Substitutions in a nanobody against a bacterial pterin-4-alpha-carbinolamine dehydratase

The target, a putative pterin-4-alpha-carbinolamine dehydratase: MELNQKKCVPCEGGVPKLTAEEIAVLAPKVAAWRVVDHRRLQRRFEFENFVAALAFVNRMADLAEREGHHPDFSVQYSLVDVTIWTHAIGGLSENDFILAAKIDQL

The starting nanobody, numbered sequentially like the target: QVQLQESGGGLVQAGGSLRLSCAASGSVPIFYNMTWYRQAPGKQREWVATMLALGTPLYASSVEGRFTLSRDNAKNTVYLQMNSLKPEDTAVYYCNLRDMNDEYWGQGTQVTVSS

Computed backbone of the complex, before any changes:
């Protein structure tokens, strides 16, 4: 099953933290995202204008609500910077990669 | 407390197959990653494969295509099917379970691949 077809699970259940080896195998599946310090996934999205950027943010927000897993993001006019991580473990879990793969399909 | 029991190791000729099992018992957490490591004499322990909590199997490049993970959730057991075995696969194979806070290890099972 592809990552973008999986469902995130609530972090309240105690999700396991990924190792560096596991991250190295998962990272190519979301190749547009940069793995930072084995702790965060980051990607910048560029749009034609401010309205297009906000439309993307709204689609991303809807997805995050359905998954129960939420990214950090910032908007600078037509640019959206997105950061995904699992706060409860201070690092990356399988949920972070699932969410990244789904964001790639928006 | 979680206890891990490996089984299925043994002696096999190159090109042969073995199936390892790792059964978890005790206070097994709802979400856990189950990992196989191996260590040959005089070498550092190396990662082989992980069954992630949500069902994604991951493999080291040295074993991808030859080794296959599967899981029986009802028994809290992960299986490592090892095909096309090579002498360089000879090692003690250790099962590892990680949850949010803790990590548990089995005692290991010997796999020996003769040329």
């Amino acid at each position: 099953m592809e990552l973008n077809q999986k469902k995130c699970v609530p972090c309240e259940g105690g999700v396991p933290k990924l190792t560096a080896e596991e991250i190295a195998v998962l990272a190519p599946k979301v190749a547009a995202w940069r793995v930072v310090d084995h702790r965060r996934l980051q990607r910048r999205f560029e749009f034609e204008n401010f309205v297009a950027a906000l439309a993307f943010v709204n689609r991303m927000a809807d997805l995050a609500e359905r998954e129960g897993h939420h990214p950090d993001f910032s908007v600078q006019y037509s640019l959206v910077d997105v950061t995904i991580w699992t706060h409860a473990i201070g690092g990356l879990s399988e949920n972070d990669f699932i969410l990244a793969a789904k964001i790639d399909q928006l | 407390q979680v206890q891990l029991q490996e089984s299925g190791g043994g002696l096999v000729q190159a090109g042969g197959s073995l199936r390892l099992s790792c059964a978890a018992s005790g206070s097994v957490p709802i979400f856990y990653n189950m990992t196989w490591y191996r260590q040959a004499p005089g070498k550092q322990r190396e990662w082989v494969a992980t069954m992630l909590a949500l069902g994604t199997p991951l493999y080291a490049s040295s074993v991808e295509g030859r080794f296959t993970l599967s899981r029986d959730n009802a028994k809290n057991t992960v299986y490592l099917q090892m095909n096309s075995l090579k002498p360089e696969d000879t090692a003690v194979y250790y099962c590892n379970l990680r949850d949010m806070n803790d990590e548990y290890w089995g005692q290991g099972t010997q796999v020996t691949v003769s040329s």

Nothing was tested at the bench, so all structures and effects on binding are computed predictions.

The first mutant, Tyr32→Phe + Leu52→Phe, came out far behind the starting nanobody in the prediction. In the binder's CDR2, Leu52 had rested against the target's Leu18 and Glu94. The larger Phe also reached the target's Glu22 and Leu26, but the binder's Ala53 and Leu54 lost their contacts with Pro16 and Glu94, suggesting that the ring displaced its own loop. Position 32, in CDR1, only grazed the target's Pro16 either way.

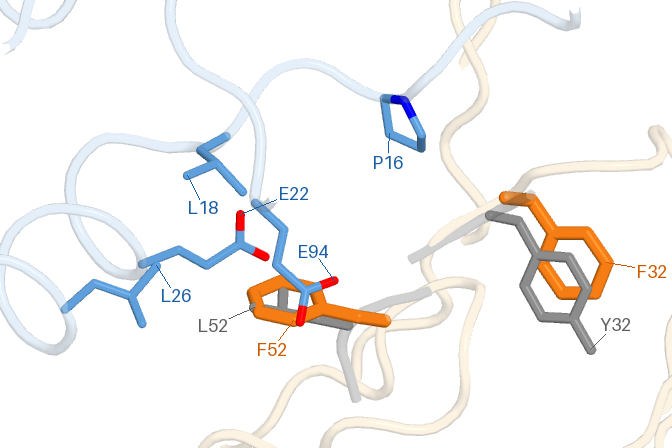
Tyr32→Phe + Leu52→Phe near the target's Pro16, Leu18, Glu22, Leu26 and Glu94, with old side chains gray, new ones orange and target residues blue. These views use one predicted model apiece and draw its polar contacts as dashes; the discussion ignores those that don't recur across predictions.

Tyr32→Ala + Asn33→Asp was predicted to weaken binding greatly. The binder's Asn33 had lain against the target's Pro16, and the mutant could not be placed reliably. A new negative charge near the target's Glu22 may have been unwelcome, although removing the Tyr32 ring could also have mattered.

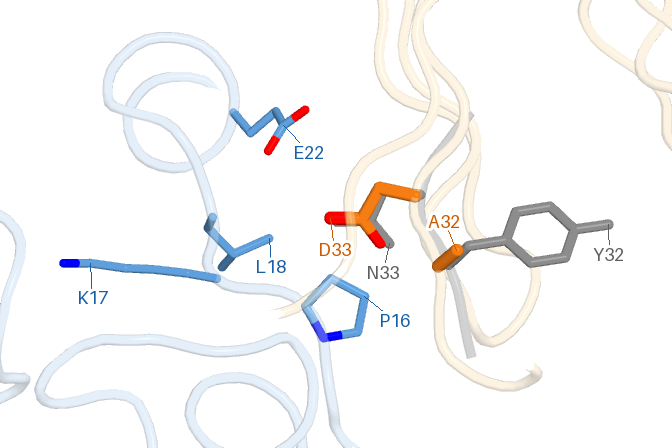
Tyr32→Ala + Asn33→Asp, overlaid on the earlier pose, near the target's Pro16, Lys17, Leu18 and Glu22.

With Tyr32→Ile + Leu52→Tyr, the nanobody was a much poorer predicted binder. No dependable arrangement emerged, leaving no new contacts to inspect. Tyr may simply have been too bulky for the space Leu had filled beside the target's Leu18 and Glu94.

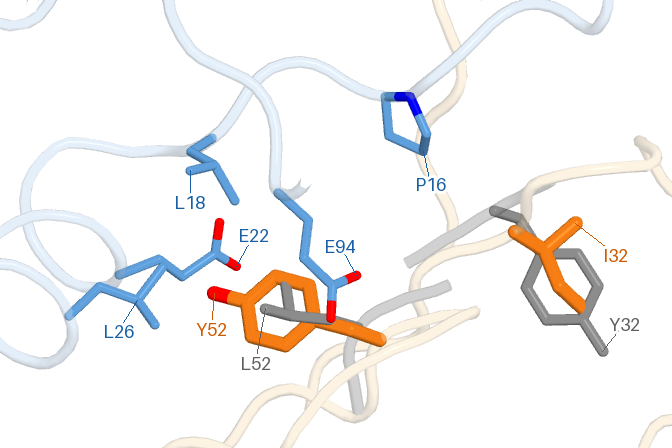
Tyr32→Ile + Leu52→Tyr, overlaid on the earlier pose, near the target's Pro16, Leu18, Glu22, Leu26 and Glu94.

Tyr32→Asn + Thr35→Glu was predicted to be harmful. Position 32 remained at the fringe of the interface. Thr35, also in CDR1, had only brushed the target's Glu22, but Glu put a second carboxylate close to it, making repulsion a plausible cause.

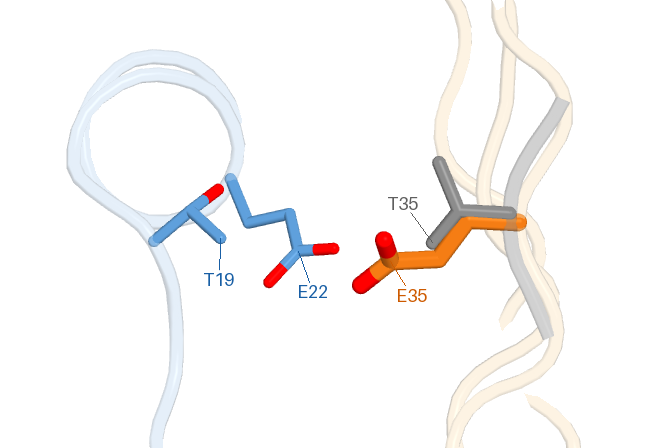
Thr35→Glu beside the target's Thr19 and Glu22.

By the model, Thr50→Asn + Leu52→Glu was far less likely to bind. The binder's Thr50, in CDR2, had pressed against the target's Glu22 and hydrogen-bonded to it. The mutant had no trustworthy pose, perhaps because it disturbed that bond while introducing an acid between the target's Glu22 and Glu94.

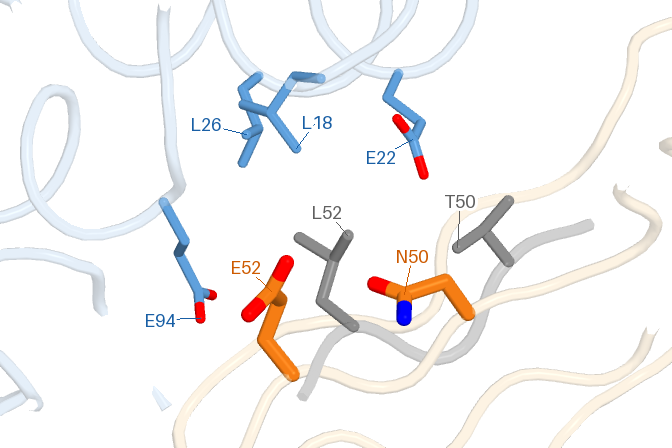
Thr50→Asn + Leu52→Glu near the target's Leu18, Glu22, Leu26 and Glu94.

Leu52→Lys + Leu58→Asn also fell far behind in the prediction. Leu58, in CDR2, had covered Glu22, Val25 and Leu26 on a target helix. With both leucines made polar, the model found no convincing complex, probably because too little hydrophobic surface remained to seat the binder.

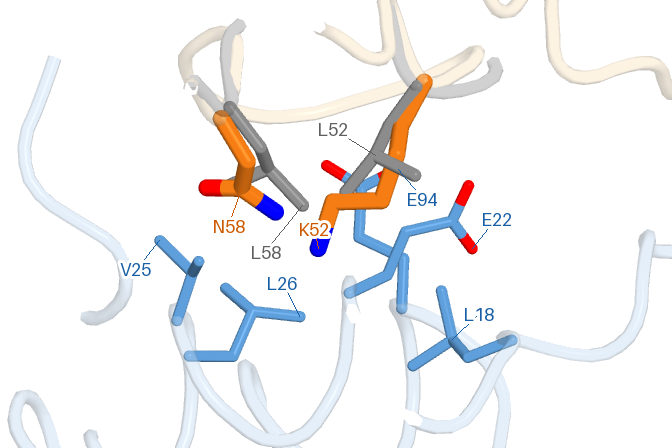
Leu52→Lys + Leu58→Asn, overlaid on the earlier pose, near the target's Leu18, Glu22, Val25, Leu26 and Glu94.

Thr35→Ser + Met100→Glu was predicted to strengthen binding, and this mutant replaced the starting nanobody as the working design. Ser35, like Thr, made only slight contact with the target's Glu22. In CDR3, Glu100 kept Met's contacts with the target's Gly14 and Ile89 but gave up Ala88. These contacts did not explain the gain, and neither substitution was tested alone.

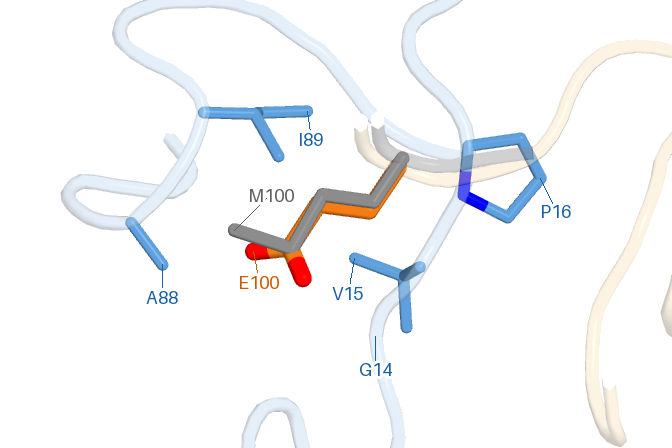
Met100→Glu near the target's Gly14, Val15, Pro16, Ala88 and Ile89.

Tyr32→His + Ala53→Thr came out about level with the working design in the prediction and was not kept. His32 skimmed the target's Pro16 as Tyr had. Ala53 had sat against that proline, whereas Thr only lightly touched it and Glu94, and the binder's Leu52 slipped off Leu18. Position 32 evidently had some freedom, since the tyrosine could be replaced without a net cost.

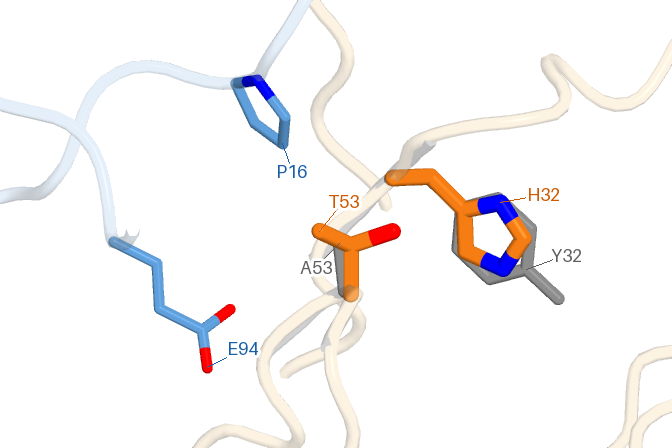
Tyr32→His + Ala53→Thr near the target's Pro16 and Glu94.

A large loss of predicted binding followed Leu52→Asn + Tyr59→Asn. Asn52 no longer reached the target's Leu18 and hardly met Glu94, while position 59, in CDR2, stayed marginal to Val25. The binder's Phe31 and Glu100 also lost contact with the target's Gly14 and Ile89, respectively. A shorter, polar residue at 52 probably left a hydrophobic space unfilled.

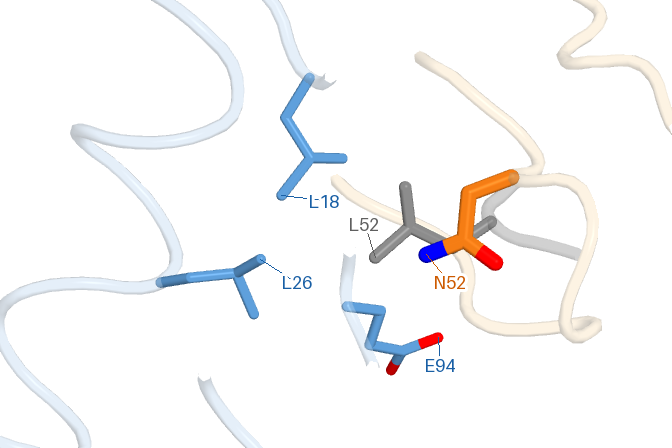
Leu52→Asn near the target's Leu18, Leu26 and Glu94.

Leu54→Gln + Thr56→Ser gave a far poorer predicted binder. In CDR2, Leu54 had lain against the target's Val9 and Glu94 and made backbone hydrogen bonds to Lys6 and Glu94, while Thr56 also bonded to Glu94. The mutant docked differently, with Gln54 against the target's Arg34 and bonded to the backbone of its Ala31 and Ala32, and Ser56 just reaching its Val35. These new bonds apparently did not make up for the lost site.

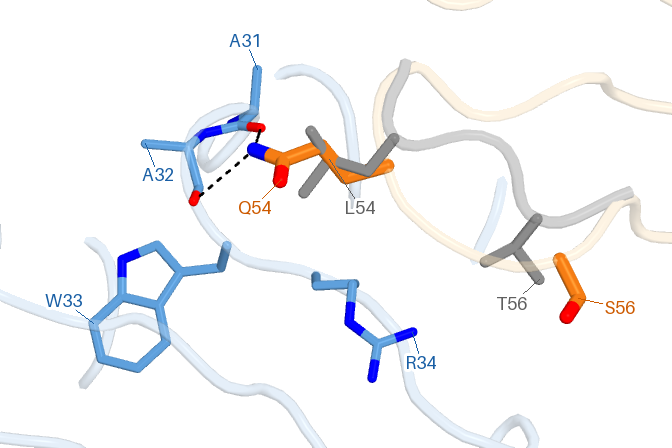
Leu54→Gln + Thr56→Ser, with the old binder overlaid on the new pose, near the target's Ala31, Ala32, Trp33 and Arg34.

Asn33→Glu + Leu54→Tyr was predicted to be very harmful. Glu33 still met the target's Pro16 but brought its charge close to Glu22. Tyr54 lay against the target's Val9 and Val15 and bonded to the Pro10 backbone, abandoning Lys6 and Glu94. The binder's Phe31 also came off Val9 and Gly13. Repulsion and crowding could both have contributed, outweighing a new bond from Glu100 to the target's Gly14 backbone.

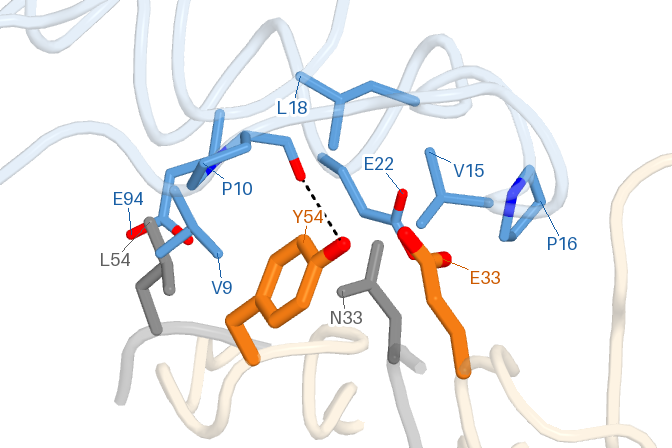
Asn33→Glu + Leu54→Tyr near the target's Val9, Pro10, Val15, Pro16, Glu22 and Glu94.

The model rated Gly55→Ala + Thr56→Ser much less likely to bind. Gly55 had only a glancing contact with the target's Lys6 and Glu94, yet the mutant yielded no reliable pose. Glycine allows backbone angles that other residues resist, so Ala may have distorted the CDR2 turn. Ser may also have held the bond to Glu94 less well than Thr.

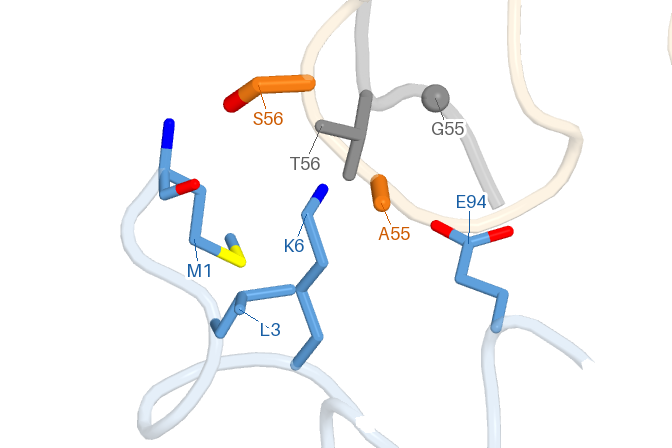
Gly55→Ala + Thr56→Ser, overlaid on the earlier pose, near the target's Met1, Leu3, Lys6 and Glu94.

Phe31→Asn + Glu100→Tyr left predicted binding about unchanged and was not carried forward. In CDR1, Phe31 had spread over the target's Val9, Gly13, Gly14 and Val15, whereas Asn made a hydrogen bond to the Gly14 backbone. Tyr100 kept the target's Gly14 but lost Ile89, and the binder's Leu52 left Leu18. The new bond may have offset the lost packing.

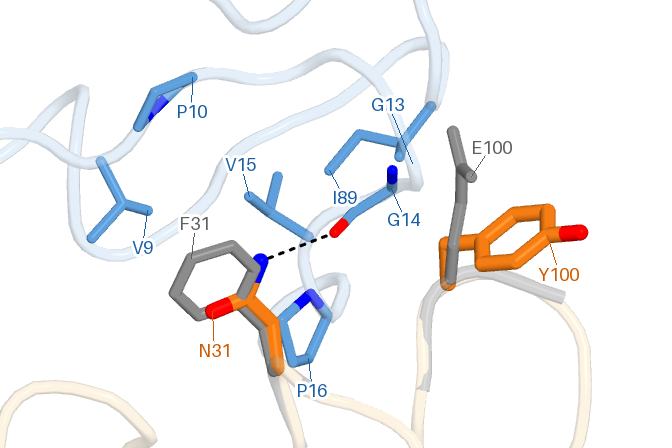
Phe31→Asn + Glu100→Tyr near the target's Val9, Gly13, Gly14, Val15 and Ile89.

Gly55→Thr + Thr56→Gly came out well behind in the prediction, by a large margin. Thr55 met the target's Arg34, away from Lys6 and Glu94, and Gly56 held no stable contact. The binder's Phe31 and framework Trp47 lost contacts too. The swap removed both the flexible glycine and the hydroxyl that had bonded to Glu94, and either loss might have unseated the loop.

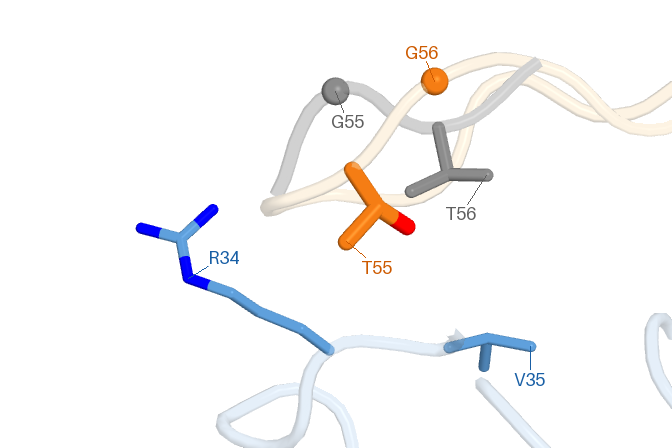
Gly55→Thr + Thr56→Gly, with the old binder overlaid on the new pose, near the target's Arg34 and Val35.

Ala53→Thr + Leu54→Ala was a better predicted binder and became the working design. Thr53 settled against the target's Val9, previously touched by Leu54, and made a backbone hydrogen bond to Glu94. Ala54 retained its own backbone bond and packing with Glu94, while the binder's Gly55 and Thr56 engaged the target's Lys6. Thr53 had brought no gain when paired with His32 and still next to Leu54, so shrinking its neighbor may have given it room.

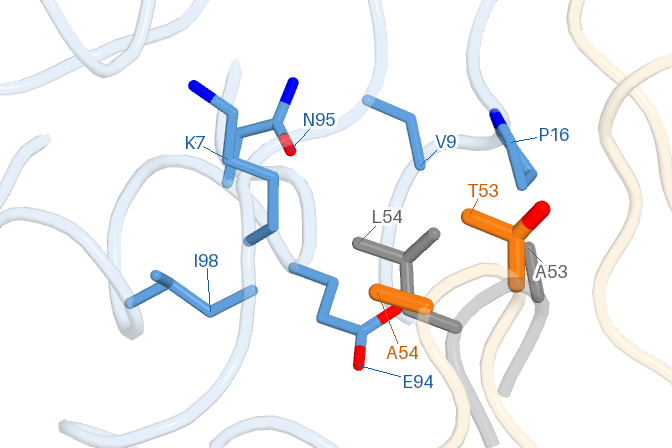
Ala53→Thr + Leu54→Ala near the target's Lys7, Val9, Pro16, Glu94, Asn95 and Ile98.

Phe31→Asn + Ser35→Thr was predicted to be helpful, and it became the working design in turn. Phe31 had covered the target's Val9, Pro10, Gly13 and Gly14. Asn lay against Val9 and Val15 and hydrogen-bonded to the backbone of both Pro10 and Gly14. A small amide plausibly suits this glycine-rich loop, whose backbone is accessible. The restored Thr35 stayed peripheral to the target's Glu22, though its share of the gain was not isolated.

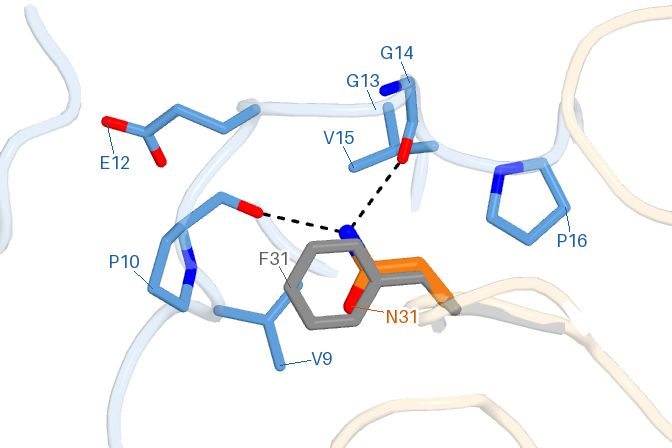
Phe31→Asn near the target's Val9, Pro10, Gly13, Gly14 and Val15.

Leu52→Phe + Leu58→Tyr sharply weakened predicted binding. Phe52 again extended to the target's Glu22 and Leu26, and Tyr58 exchanged Glu22 for Lys29 while keeping Val25 and Leu26. The binder's Asn33 gained a hydrogen bond to Glu22, but Thr50 lost both its bond and its packing there, and Asn31 left the target's Val9. The rings seemed to win contacts by pushing established ones aside.

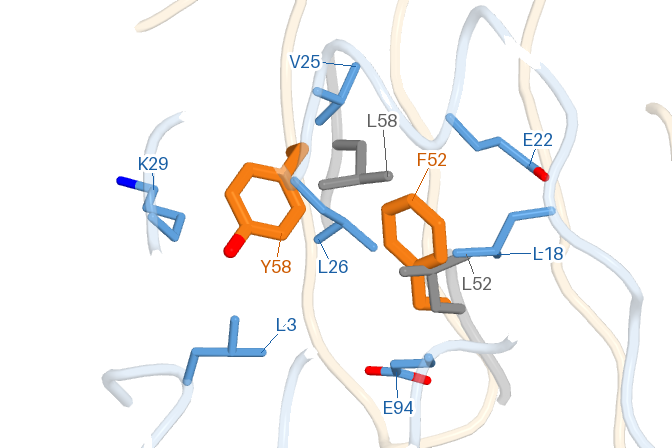
Leu52→Phe + Leu58→Tyr near the target's Leu18, Glu22, Val25, Leu26, Lys29 and Glu94.

Leu52→Lys + Asp99→Lys was, by the model, far less likely to bind. Lys52 formed a salt bridge with the target's Glu94 but lost Leu18. In CDR3, position 99 moved from grazing the target's Pro16 to grazing Gly14. Despite some new contacts elsewhere, the binder's Asn31 lost Val9 and both bonds to the target backbone. Matching a charge apparently could not replace the leucine's fit.

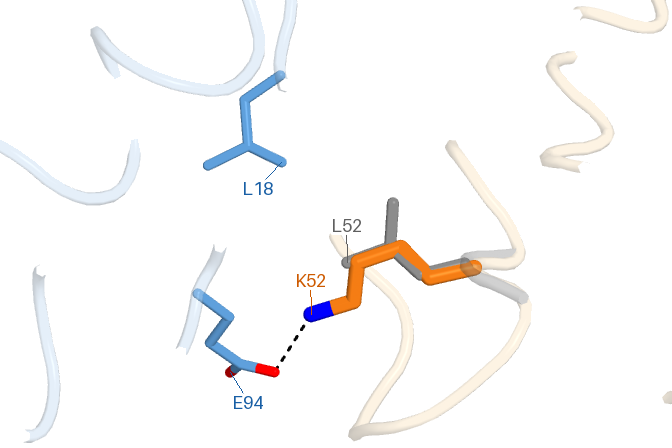
Leu52→Lys, with the old binder overlaid on the new pose, near the target's Leu18 and Glu94.

Thr50→Leu + Ala54→Ser finished far behind the working design in the prediction. Leu50 still touched the target's Glu22 but had no hydroxyl to bond with it. Ser54 hydrogen-bonded to the target's Glu94, replacing Ala's backbone bond and packing. The binder's Asn33 and Tyr37 gained bonds to the target's Glu22 and Glu21, but Asn31 again lost Val9 and its backbone partners, suggesting that the binder had shifted.

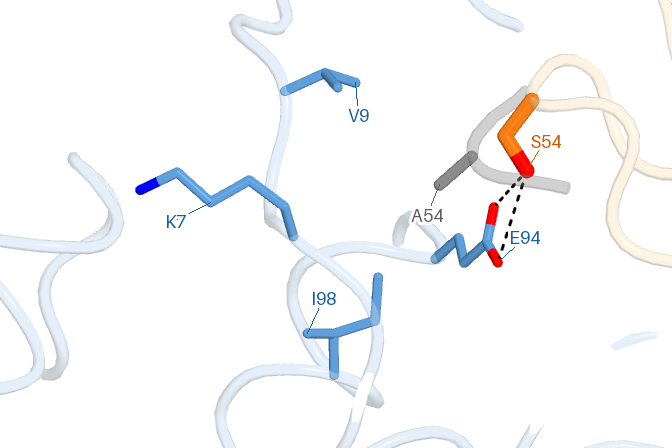
Ala54→Ser near the target's Lys7, Val9, Glu94 and Ile98.

The best design overall carried Phe31→Asn + Ala53→Thr + Leu54→Ala + Met100→Glu, with position 35 back at Thr. It was a far better predicted binder than the starting nanobody, and its interface was modelled with confidence.

Its sequence: QVQLQESGGGLVQAGGSLRLSCAASGSVPINYNMTWYRQAPGKQREWVATMLTAGTPLYASSVEGRFTLSRDNAKNTVYLQMNSLKPEDTAVYYCNLRDENDEYWGQGTQVTVSS

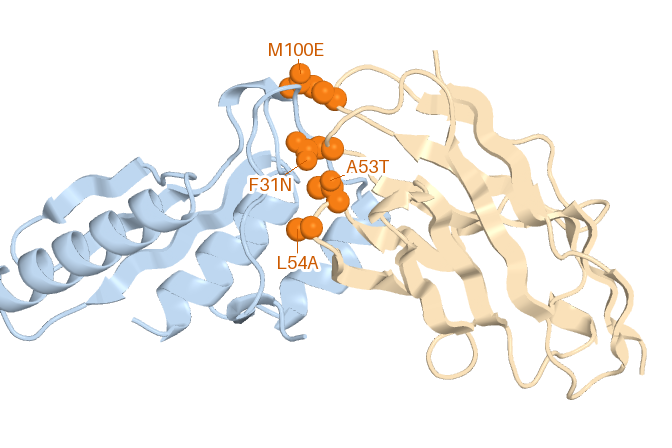
The whole final complex, with the target pale blue, the binder pale orange and side chains that differ from the start as orange spheres.

Because substitutions came in pairs, the preferences at single positions were inferences. The predictions favored a compact CDR2 fitted around the target's Glu94. That meant Thr53 against the target's Val9 and Pro16, a small Ala54, and Gly55 bonding through its backbone to the target's Lys6, with Thr53, Ala54 and Thr56 all hydrogen-bonded to Glu94. Medium-sized aliphatic side chains suited the hydrophobic patch, with Leu52 on the target's Leu18 and Leu58 on its Val25 and Leu26, supported by framework Trp47 on Glu21 and Val25. The target's Glu22 was served by the hydroxyl of Thr50 and a salt bridge from Arg98 in CDR3. Along the target's glycine-rich loop, the model favored Asn31 bonding to the backbone, Asn33 against Pro16, and Glu100 bridging Gly14 and Ile89, although Tyr100 was tolerated alongside Asn31.

The predictions argued against acids at binder positions 33 and 35, near the target's Glu22, and against replacing Thr50, Gly55 or Thr56. At position 54, mutants with Gln, Tyr or Ser all did poorly, as did every mutant with an aromatic, polar or charged residue in place of Leu52. New contacts generally did not pay in the model when they came at the expense of this close fit.